Designing a nanobody against pyridoxamine 5'-phosphate oxidase

The target is a pyridoxamine 5'-phosphate oxidase from Actinomycetes, possibly a single domain of it. The site spans a short helical stretch, several strands and nearby loops.

Target sequence: MSVKVDLDRLSGTLADFTFAYLVTVGDDFRAHTVAVSPVLSGGTFDVGPVGNGTRRNTSAHPDVTLVWPPHDPGGHSLIVDGRGRVDGDAVTVTPVGAVLHRPAPT

Starting nanobody sequence: QVQLQESGGGLVQPGGSLRLSCAASGSDFSTLVAGWYRQTPGNQRELVATINDRGGTNYADSLKGRFTISRENAENTVYLQMNSLKPEDTAIYYCKYYVTDDDGTLTEYWGQGTQVTVSS

The two are predicted to dock like this:
């Protein structure tokens, strides 16, 4: 179940989360997932330094996703789709859309 | 590979304070998130507080204002300052670290637990 989040309310929503996964896609169409602590400033996420594989994927395929997992079991994940840019050894992500997602009950 | 050393627990009267610490040691790791959980007999571990490598914090709603998580800038040590302690805060407190390698692979480590007992 997903609920759209307006981008201008991201900072308030982020207060409930502590870390994220950055998901990038390589030329082999494989998702590459790494744990990060993104900081939102001026409407853009500073993801910080990431490995060579993630930087290469981001440069080649800048449509990326950030996923904040739920704090508690059964809670919501925050999912932000965005455009990634490599700056040195770091990545920044400009959000284009965001949702809160809760998995189906098991 | 990473070892956690918890300290600072013990017996305290209601209204008192304790400061827990958890130091991480080992080679070639970076801490992404560290925090504290607590557990009473017959219950699941519950979140107390977390802090990430950018200083962002999260607290269980019922504990806001009484507990403060912090970390030492240069060391892999996190602290939990517990004020205005109540008998219901009696539990085993566990520290937990999420650590990353150079590629961002996440590994979870738990401390051994430290007992906090609040009674008159």
């Amino acid at each position: 179940m997903s609920v759209k989040v307006d981008l201008d309310r991201l900072s308030g929503t982020l207060a409930d989360f502590t870390f994220a996964y950055l998901v990038t896609v390589g030329d082999d169409f494989r998702a590459h997932t790494v744990a990060v602590s993104p900081v939102l400033s001026g409407g853009t996420f500073d993801v910080g330094p990431v490995g060579n594989g993630t930087r290469r994927n981001t440069s080649a395929h800048p449509d990326v996703t950030l996923v904040w997992p739920p704090h508690d079991p059964g809670g919501h994940s925050l999912i932000v789709d965005g455009r990634g840019r490599v700056d040195g050894d770091a990545v920044t992500v400009t959000p284009v859309g965001a949702v809160l997602h809760r998995p189906a009950p098991t | 590979q990473v070892q956690l050393q918890e300290s600072g627990g013990g017996l305290v009267q209601p209204g008192g304070s304790l400061r827990l610490s958890c130091a991480a040691s080992g080679s070639d790791f970076s801490t992404l998130v560290a925090g504290w959980y607590r557990q009473t007999p017959g219950n699941q571990r519950e979140l107390v507080a977390t802090i990430n490598d950018r200083g962002g914090t999260n607290y269980a709603d019922s504990l806001k204002g009484r507990f403060t998580i912090s970390r030492e800038n240069a060391e892999n040590t996190v602290y939990l300052q517990m004020n205005s302690l109540k008998p219901e805060d009696t539990a085993i407190y566990y520290c937990k670290y999420y650590v990353t390698d150079d590629d961002g692979t996440l590994t979870e480590y738990w401390g051994q637990g430290t007992q906090v007992t609040v009674s008159s």

Numbering is sequential along each chain, not by an antibody scheme. All structures and binding outcomes here are computer predictions, not measurements. Each variant is built on the running best, initially the starting nanobody, which has no reliable placement on the target. Every replacement is in the binder.

Problem: With no contacts to go on, what does N58S in CDR2 do?

Solution: It is predicted to be neutral and is not kept. Shortening this polar side chain leaves the nanobody's placement uncertain.

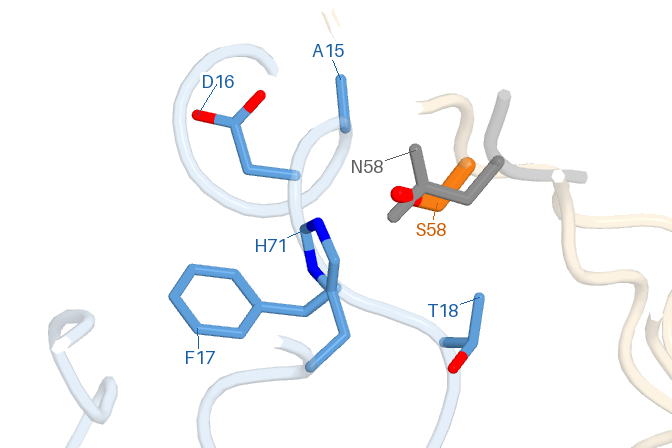
N58S beside target A15, D16, T18 and H71, with the old side chain gray, the new one orange and target residues blue. In every panel, a dashed line is a polar contact in that particular model; the discussion ignores those that don't recur across predictions.

Problem: G56K puts a long, positive side chain on a CDR2 glycine with no established contacts. What follows?

Solution: The variant is expected to be a stronger binder and becomes the running best. The nanobody now has a defined placement, with K56 hydrogen bonding to the backbone of target L14 and F17 and resting against A15. Its amine probably suits the carbonyl oxygens exposed where the target helix ends.

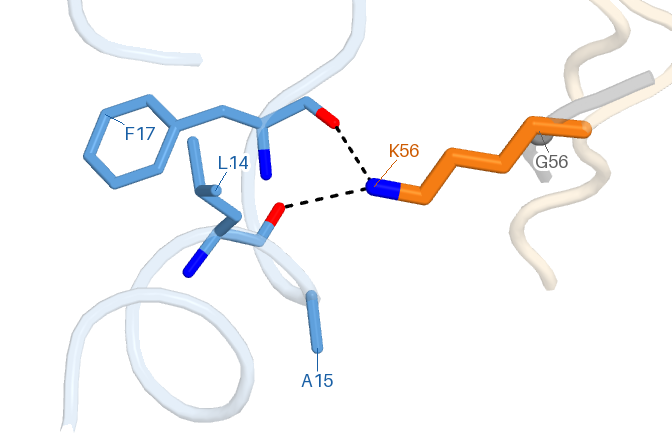
G56K with target L14, A15 and F17.

Problem: Binder L32 in CDR1 nestles against target F19, A35 and V36. How does L32I fare?

Solution: It is predicted to be strongly deleterious, and no convincing complex remains. Isoleucine is similarly hydrophobic but branches closer to the backbone, so this patch may select for shape.

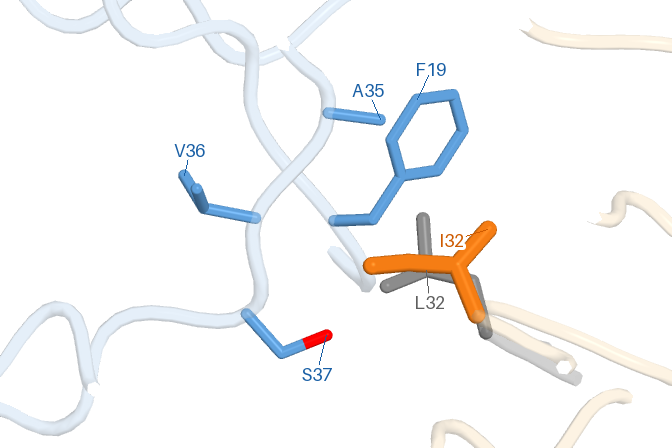
L32I with target F19, A35, V36 and S37.

Problem: Binder T105 in CDR3 has no lasting contact with the target. What comes of T105R?

Solution: The replacement is predicted to be beneficial and joins G56K in the running best. Arginine makes no consistent contact either, so the contacts do not explain the gain.

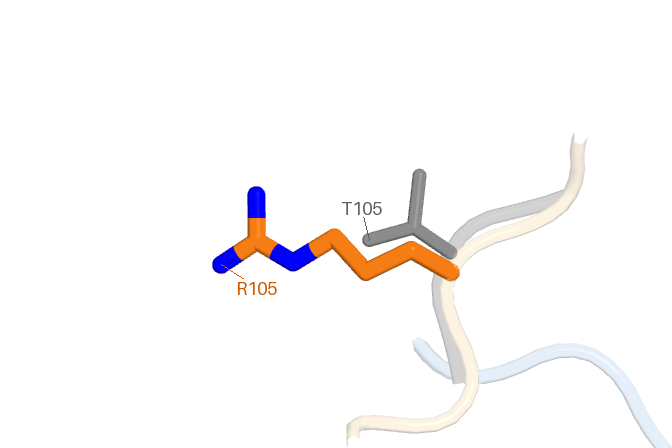
T105R, with no target residue near enough to draw.

Problem: Binder R54 in CDR2 forms a salt bridge with target D46, hydrogen bonds to the backbone of S37 and D46, and lies against S37 and V39. What does R54F do?

Solution: A much weaker binder is expected, with no reliable placement. Phenylalanine offers bulk, but its lack of charge and hydrogen bond donors probably costs the polar contacts.

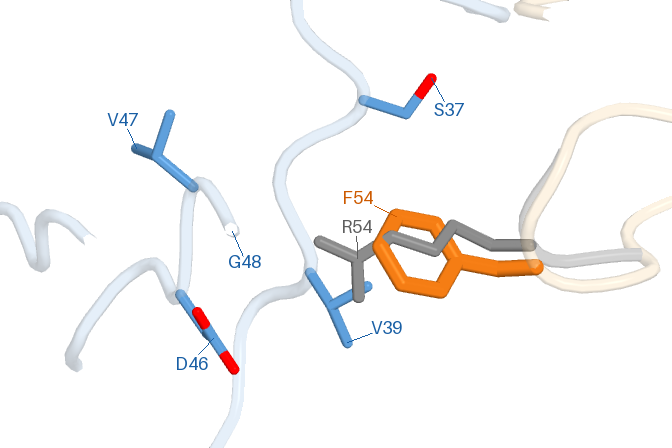
R54F with target S37, V39 and D46.

Problem: R54E, K56N and G104P come together. Binder R54 pairs with target D46, K56 holds the helix end, and G104 in CDR3 shares a backbone hydrogen bond with target A35. What is the result?

Solution: The combination is predicted to be strongly deleterious, leaving the interface undefined. Charge reversal, shorter reach and proline's missing amide hydrogen could each contribute, and this variant cannot separate them.

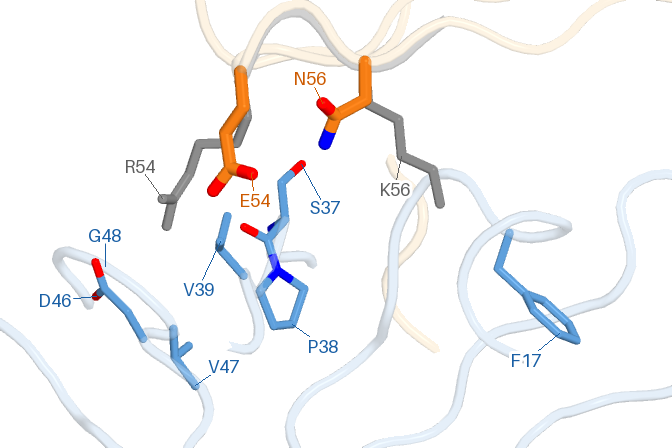
R54E and K56N laid onto the earlier design's pose, with target F17, S37, V39 and D46.

Problem: What about L32Y, R54H and K56L, which alter the binder's contacts with the target's F19 patch, D46 and helix end, respectively?

Solution: This variant is expected to be a far weaker binder and has no settled position. Tyrosine may crowd the patch, histidine may fall short of D46, and leucine's side chain cannot hydrogen bond, though none can be singled out.

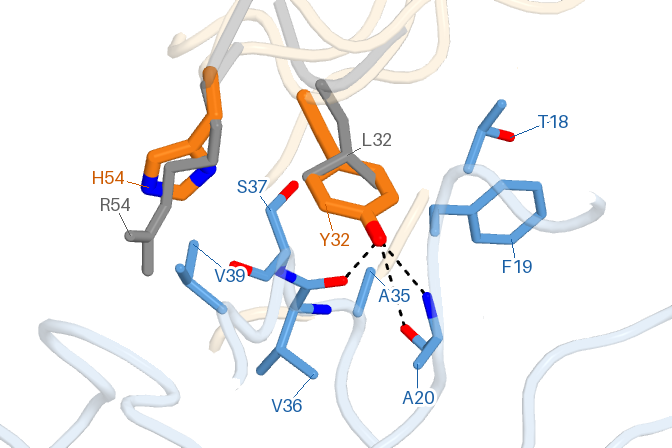
L32Y and R54H with target F19, A35, V36, S37 and V39.

Problem: Binder D53 in CDR2 hydrogen bonds to target S37. What happens when D53N removes its charge?

Solution: The change is predicted to be neutral, so the running best retains D53. Asparagine also bonds to S37, suggesting that this contact needs a polar group but no charge.

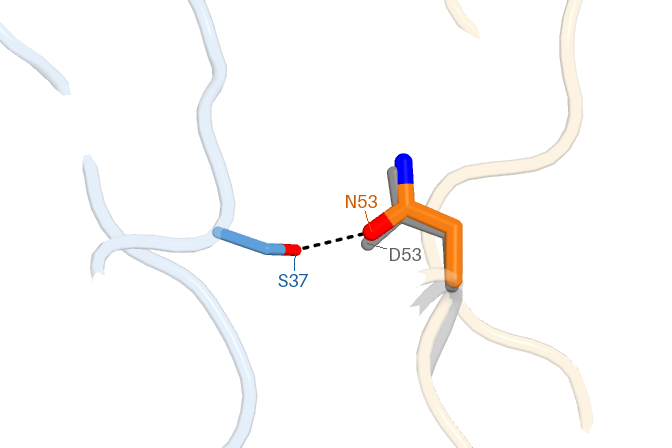
D53N with target S37.

Problem: Binder V33 in CDR1 touches target F19, D53 bonds to S37, and K56 bonds to the L14 and F17 backbone. How do V33L, D53N and K56G fare together?

Solution: They are predicted to be highly deleterious, and the placement becomes uncertain. Since D53N alone is neutral, undoing the earlier lysine gain is a likely cause, although the larger L33 may contribute.

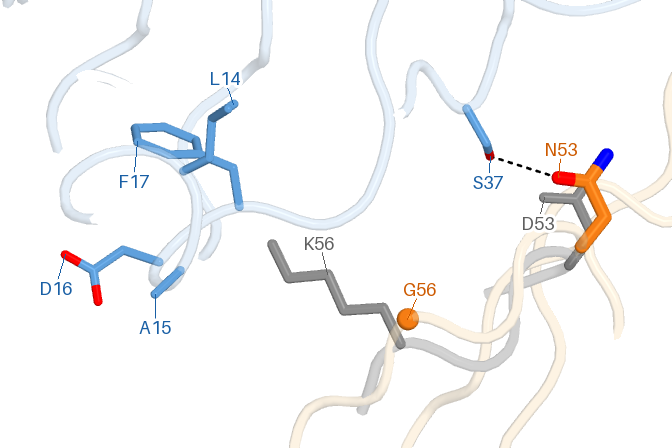
K56G and D53N with target L14, A15, F17 and S37.

Problem: Binder N52 in CDR2 bonds to the backbone of target T18, Y98 in CDR3 leans on F19, and G104 bonds to A35. What do N52R, Y98R and G104P do?

Solution: Much weaker binding is predicted, without a credible interface. The arginines may fit poorly around T18 and F19, or proline may distort CDR3.

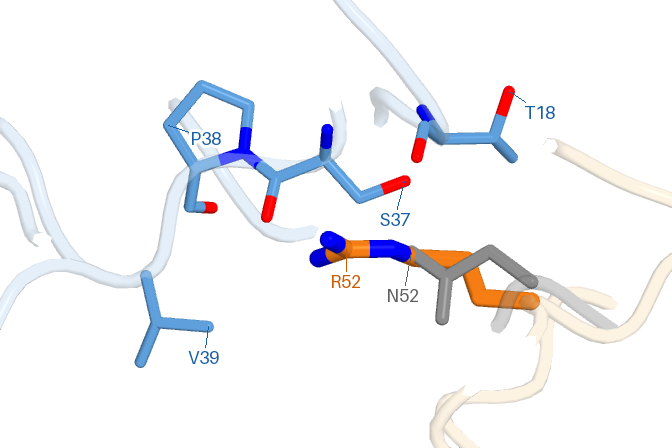
N52R laid onto the earlier design's pose, with target T18, S37, P38 and V39.

Problem: What does R54E do alone, at the residue that pairs with target D46?

Solution: It is predicted to be strongly deleterious, with no dependable placement. Glutamate lacks arginine's donors and may repel D46. This replacement could therefore account for the earlier result with K56N and G104P, though that does not clear those two.

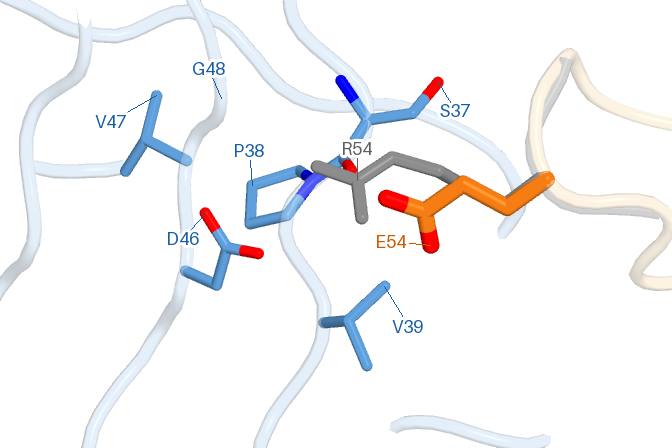
R54E laid onto the earlier design's pose, with target S37, V39 and D46.

Problem: Binder L32 sits on the target's F19 patch, N52 bonds to T18, and N58 only grazes D16, T18 and H71. What follows from L32Q, N52Q and N58D?

Solution: The variant is expected to be a much weaker binder, and its contacts cannot be assigned. Possible causes include a polar group on the hydrophobic patch, an amide that overshoots T18, and a negative charge near target D16.

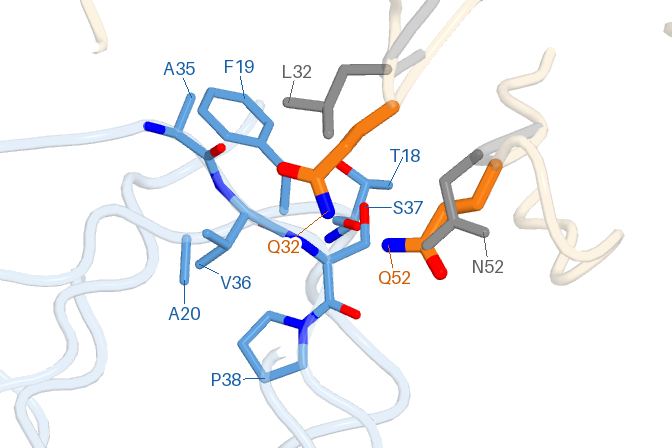
L32Q and N52Q laid onto the earlier design's pose, with target T18, F19, A35 and V36.

Problem: R54S puts a small hydroxyl side chain where arginine meets target S37, V39 and D46. How does it compare?

Solution: Serine is predicted to be highly deleterious, leaving no clear binding mode. It can hydrogen bond, but is uncharged and probably too short to span these residues.

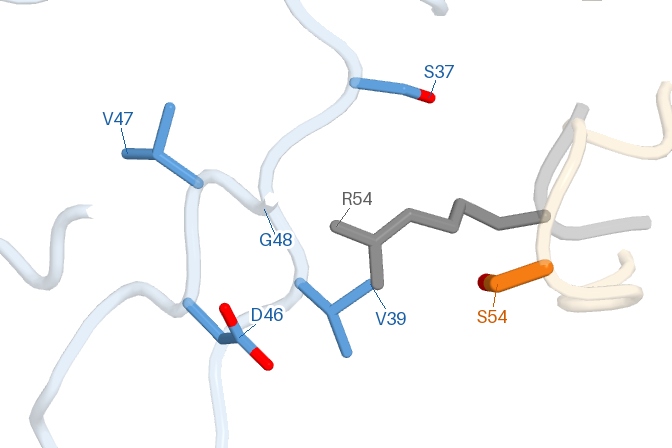
R54S with target S37, V39 and D46.

Problem: Binder A34 in CDR1 makes no sustained target contact. What is the effect of A34V?

Solution: A far weaker binder is expected, and the placement is lost. Target contacts do not explain this. The added bulk might disturb the nanobody's own packing.

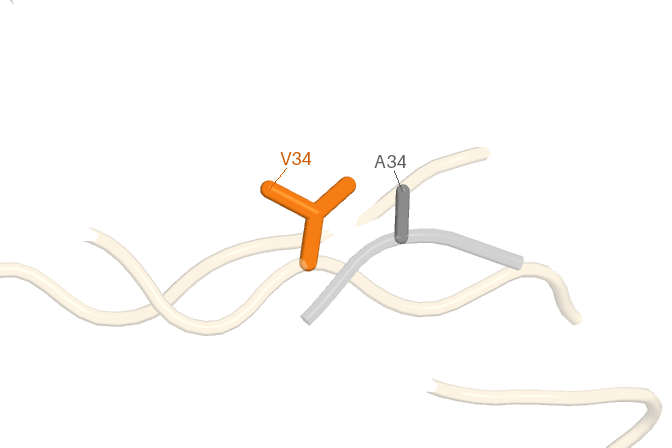
A34V, with no target residue near enough to draw.

Problem: Binder N58 brushes target D16, T18 and H71, G104 bonds to A35, and L106 in CDR3 presses on F19, Y21 and A35. What do N58Q, G104D and L106N bring?

Solution: Together they are predicted to be strongly deleterious, and no trustworthy complex emerges. Losing leucine's hydrophobic surface or glycine's flexibility is a plausible reason, but the individual effects are unknown.

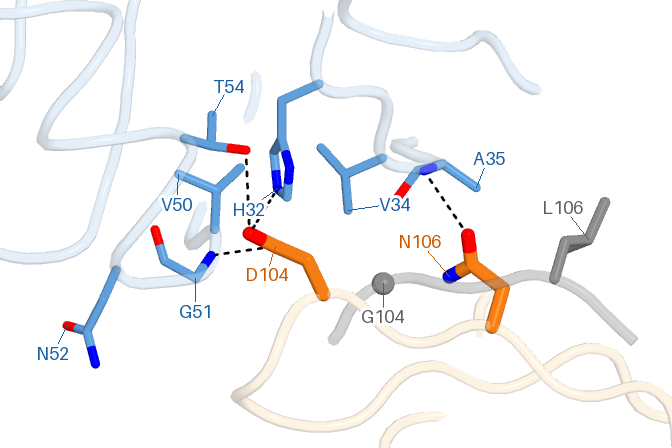
G104D and L106N with target H32, V34 and A35.

Problem: R54N places an amide where arginine engages target S37, V39 and D46. What is the outcome?

Solution: This variant is expected to be a much weaker binder, again without a defined interface. Taken with the phenylalanine, glutamate and serine variants, it suggests that the position needs arginine's combination of reach, positive charge and hydrogen bond donors.

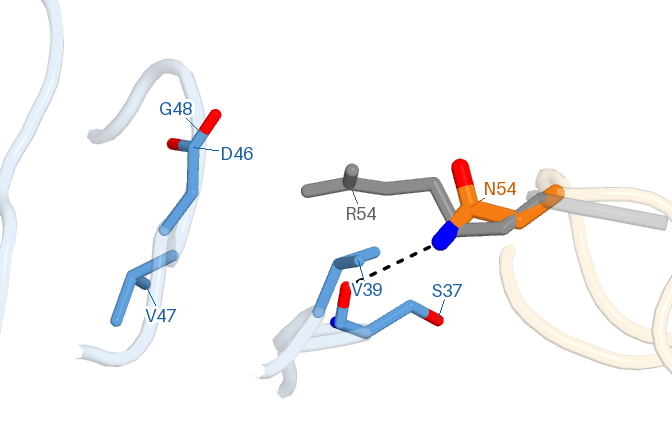
R54N with target S37, V39 and D46.

Problem: Binder D53 bonds to target S37, while T57 in CDR2 and T107 in CDR3 have no persistent target contacts. How do D53N, T57I and T107S fare?

Solution: The combination is predicted to be beneficial and becomes the running best. N53 keeps the bond to S37, and neither I57 nor S107 gains a lasting contact, so their contacts leave the gain unexplained. D53N alone is neutral, which points to one of the other replacements or to a joint effect.

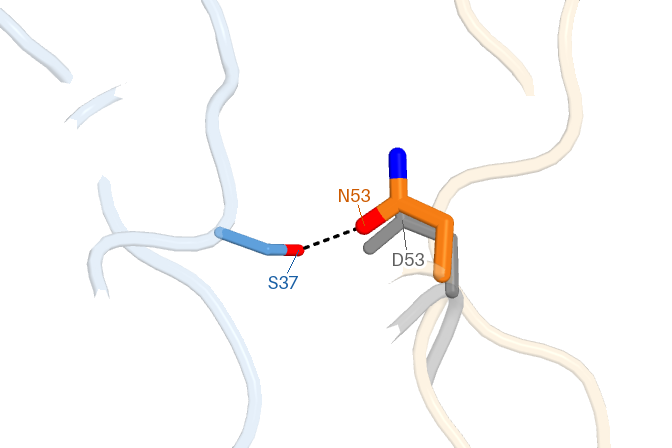
D53N with target S37.

The overall best design carries D53N, G56K, T57I, T105R and T107S. It is expected to be a much stronger binder than the start, and its interface is predicted with moderate confidence.

Final sequence: QVQLQESGGGLVQPGGSLRLSCAASGSDFSTLVAGWYRQTPGNQRELVATINNRGKINYADSLKGRFTISRENAENTVYLQMNSLKPEDTAIYYCKYYVTDDDGRLSEYWGQGTQVTVSS

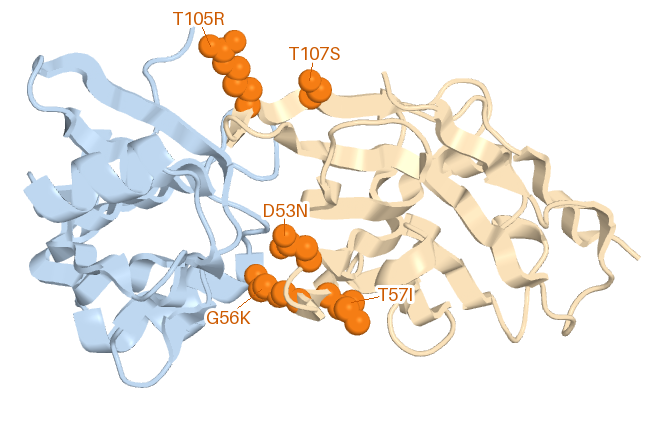
The whole final complex, with the target pale blue, the binder pale orange and side chains that differ from the start as orange spheres.

For this target, the predictions favor two long, positive side chains in CDR2. Binder K56 reaches the backbone of target L14, A15 and F17, while R54 pairs with target D46 and bonds to the backbone of S37 and D46. Smaller polar residues accompany them: in the final design, binder N52 bonds to the T18 backbone, N58 to the A15 backbone, and N53 to S37, a role aspartate can also fill.

The predictions also favor hydrophobic cover over target F19, supplied by binder L32, V33, Y98 and L106, with the two leucines extending to A35. Binder G104 adds a backbone hydrogen bond to target A35, and framework L47 rests on target H71. Of this group, only L32 is tested alone, and even isoleucine is disfavored there.

The clearest changes to avoid are replacing R54, reshaping L32 and enlarging A34. Removing K56 or G104, lengthening N52 and making the hydrophobic contacts polar also look unfavorable in the predictions, although those losses come from combined replacements.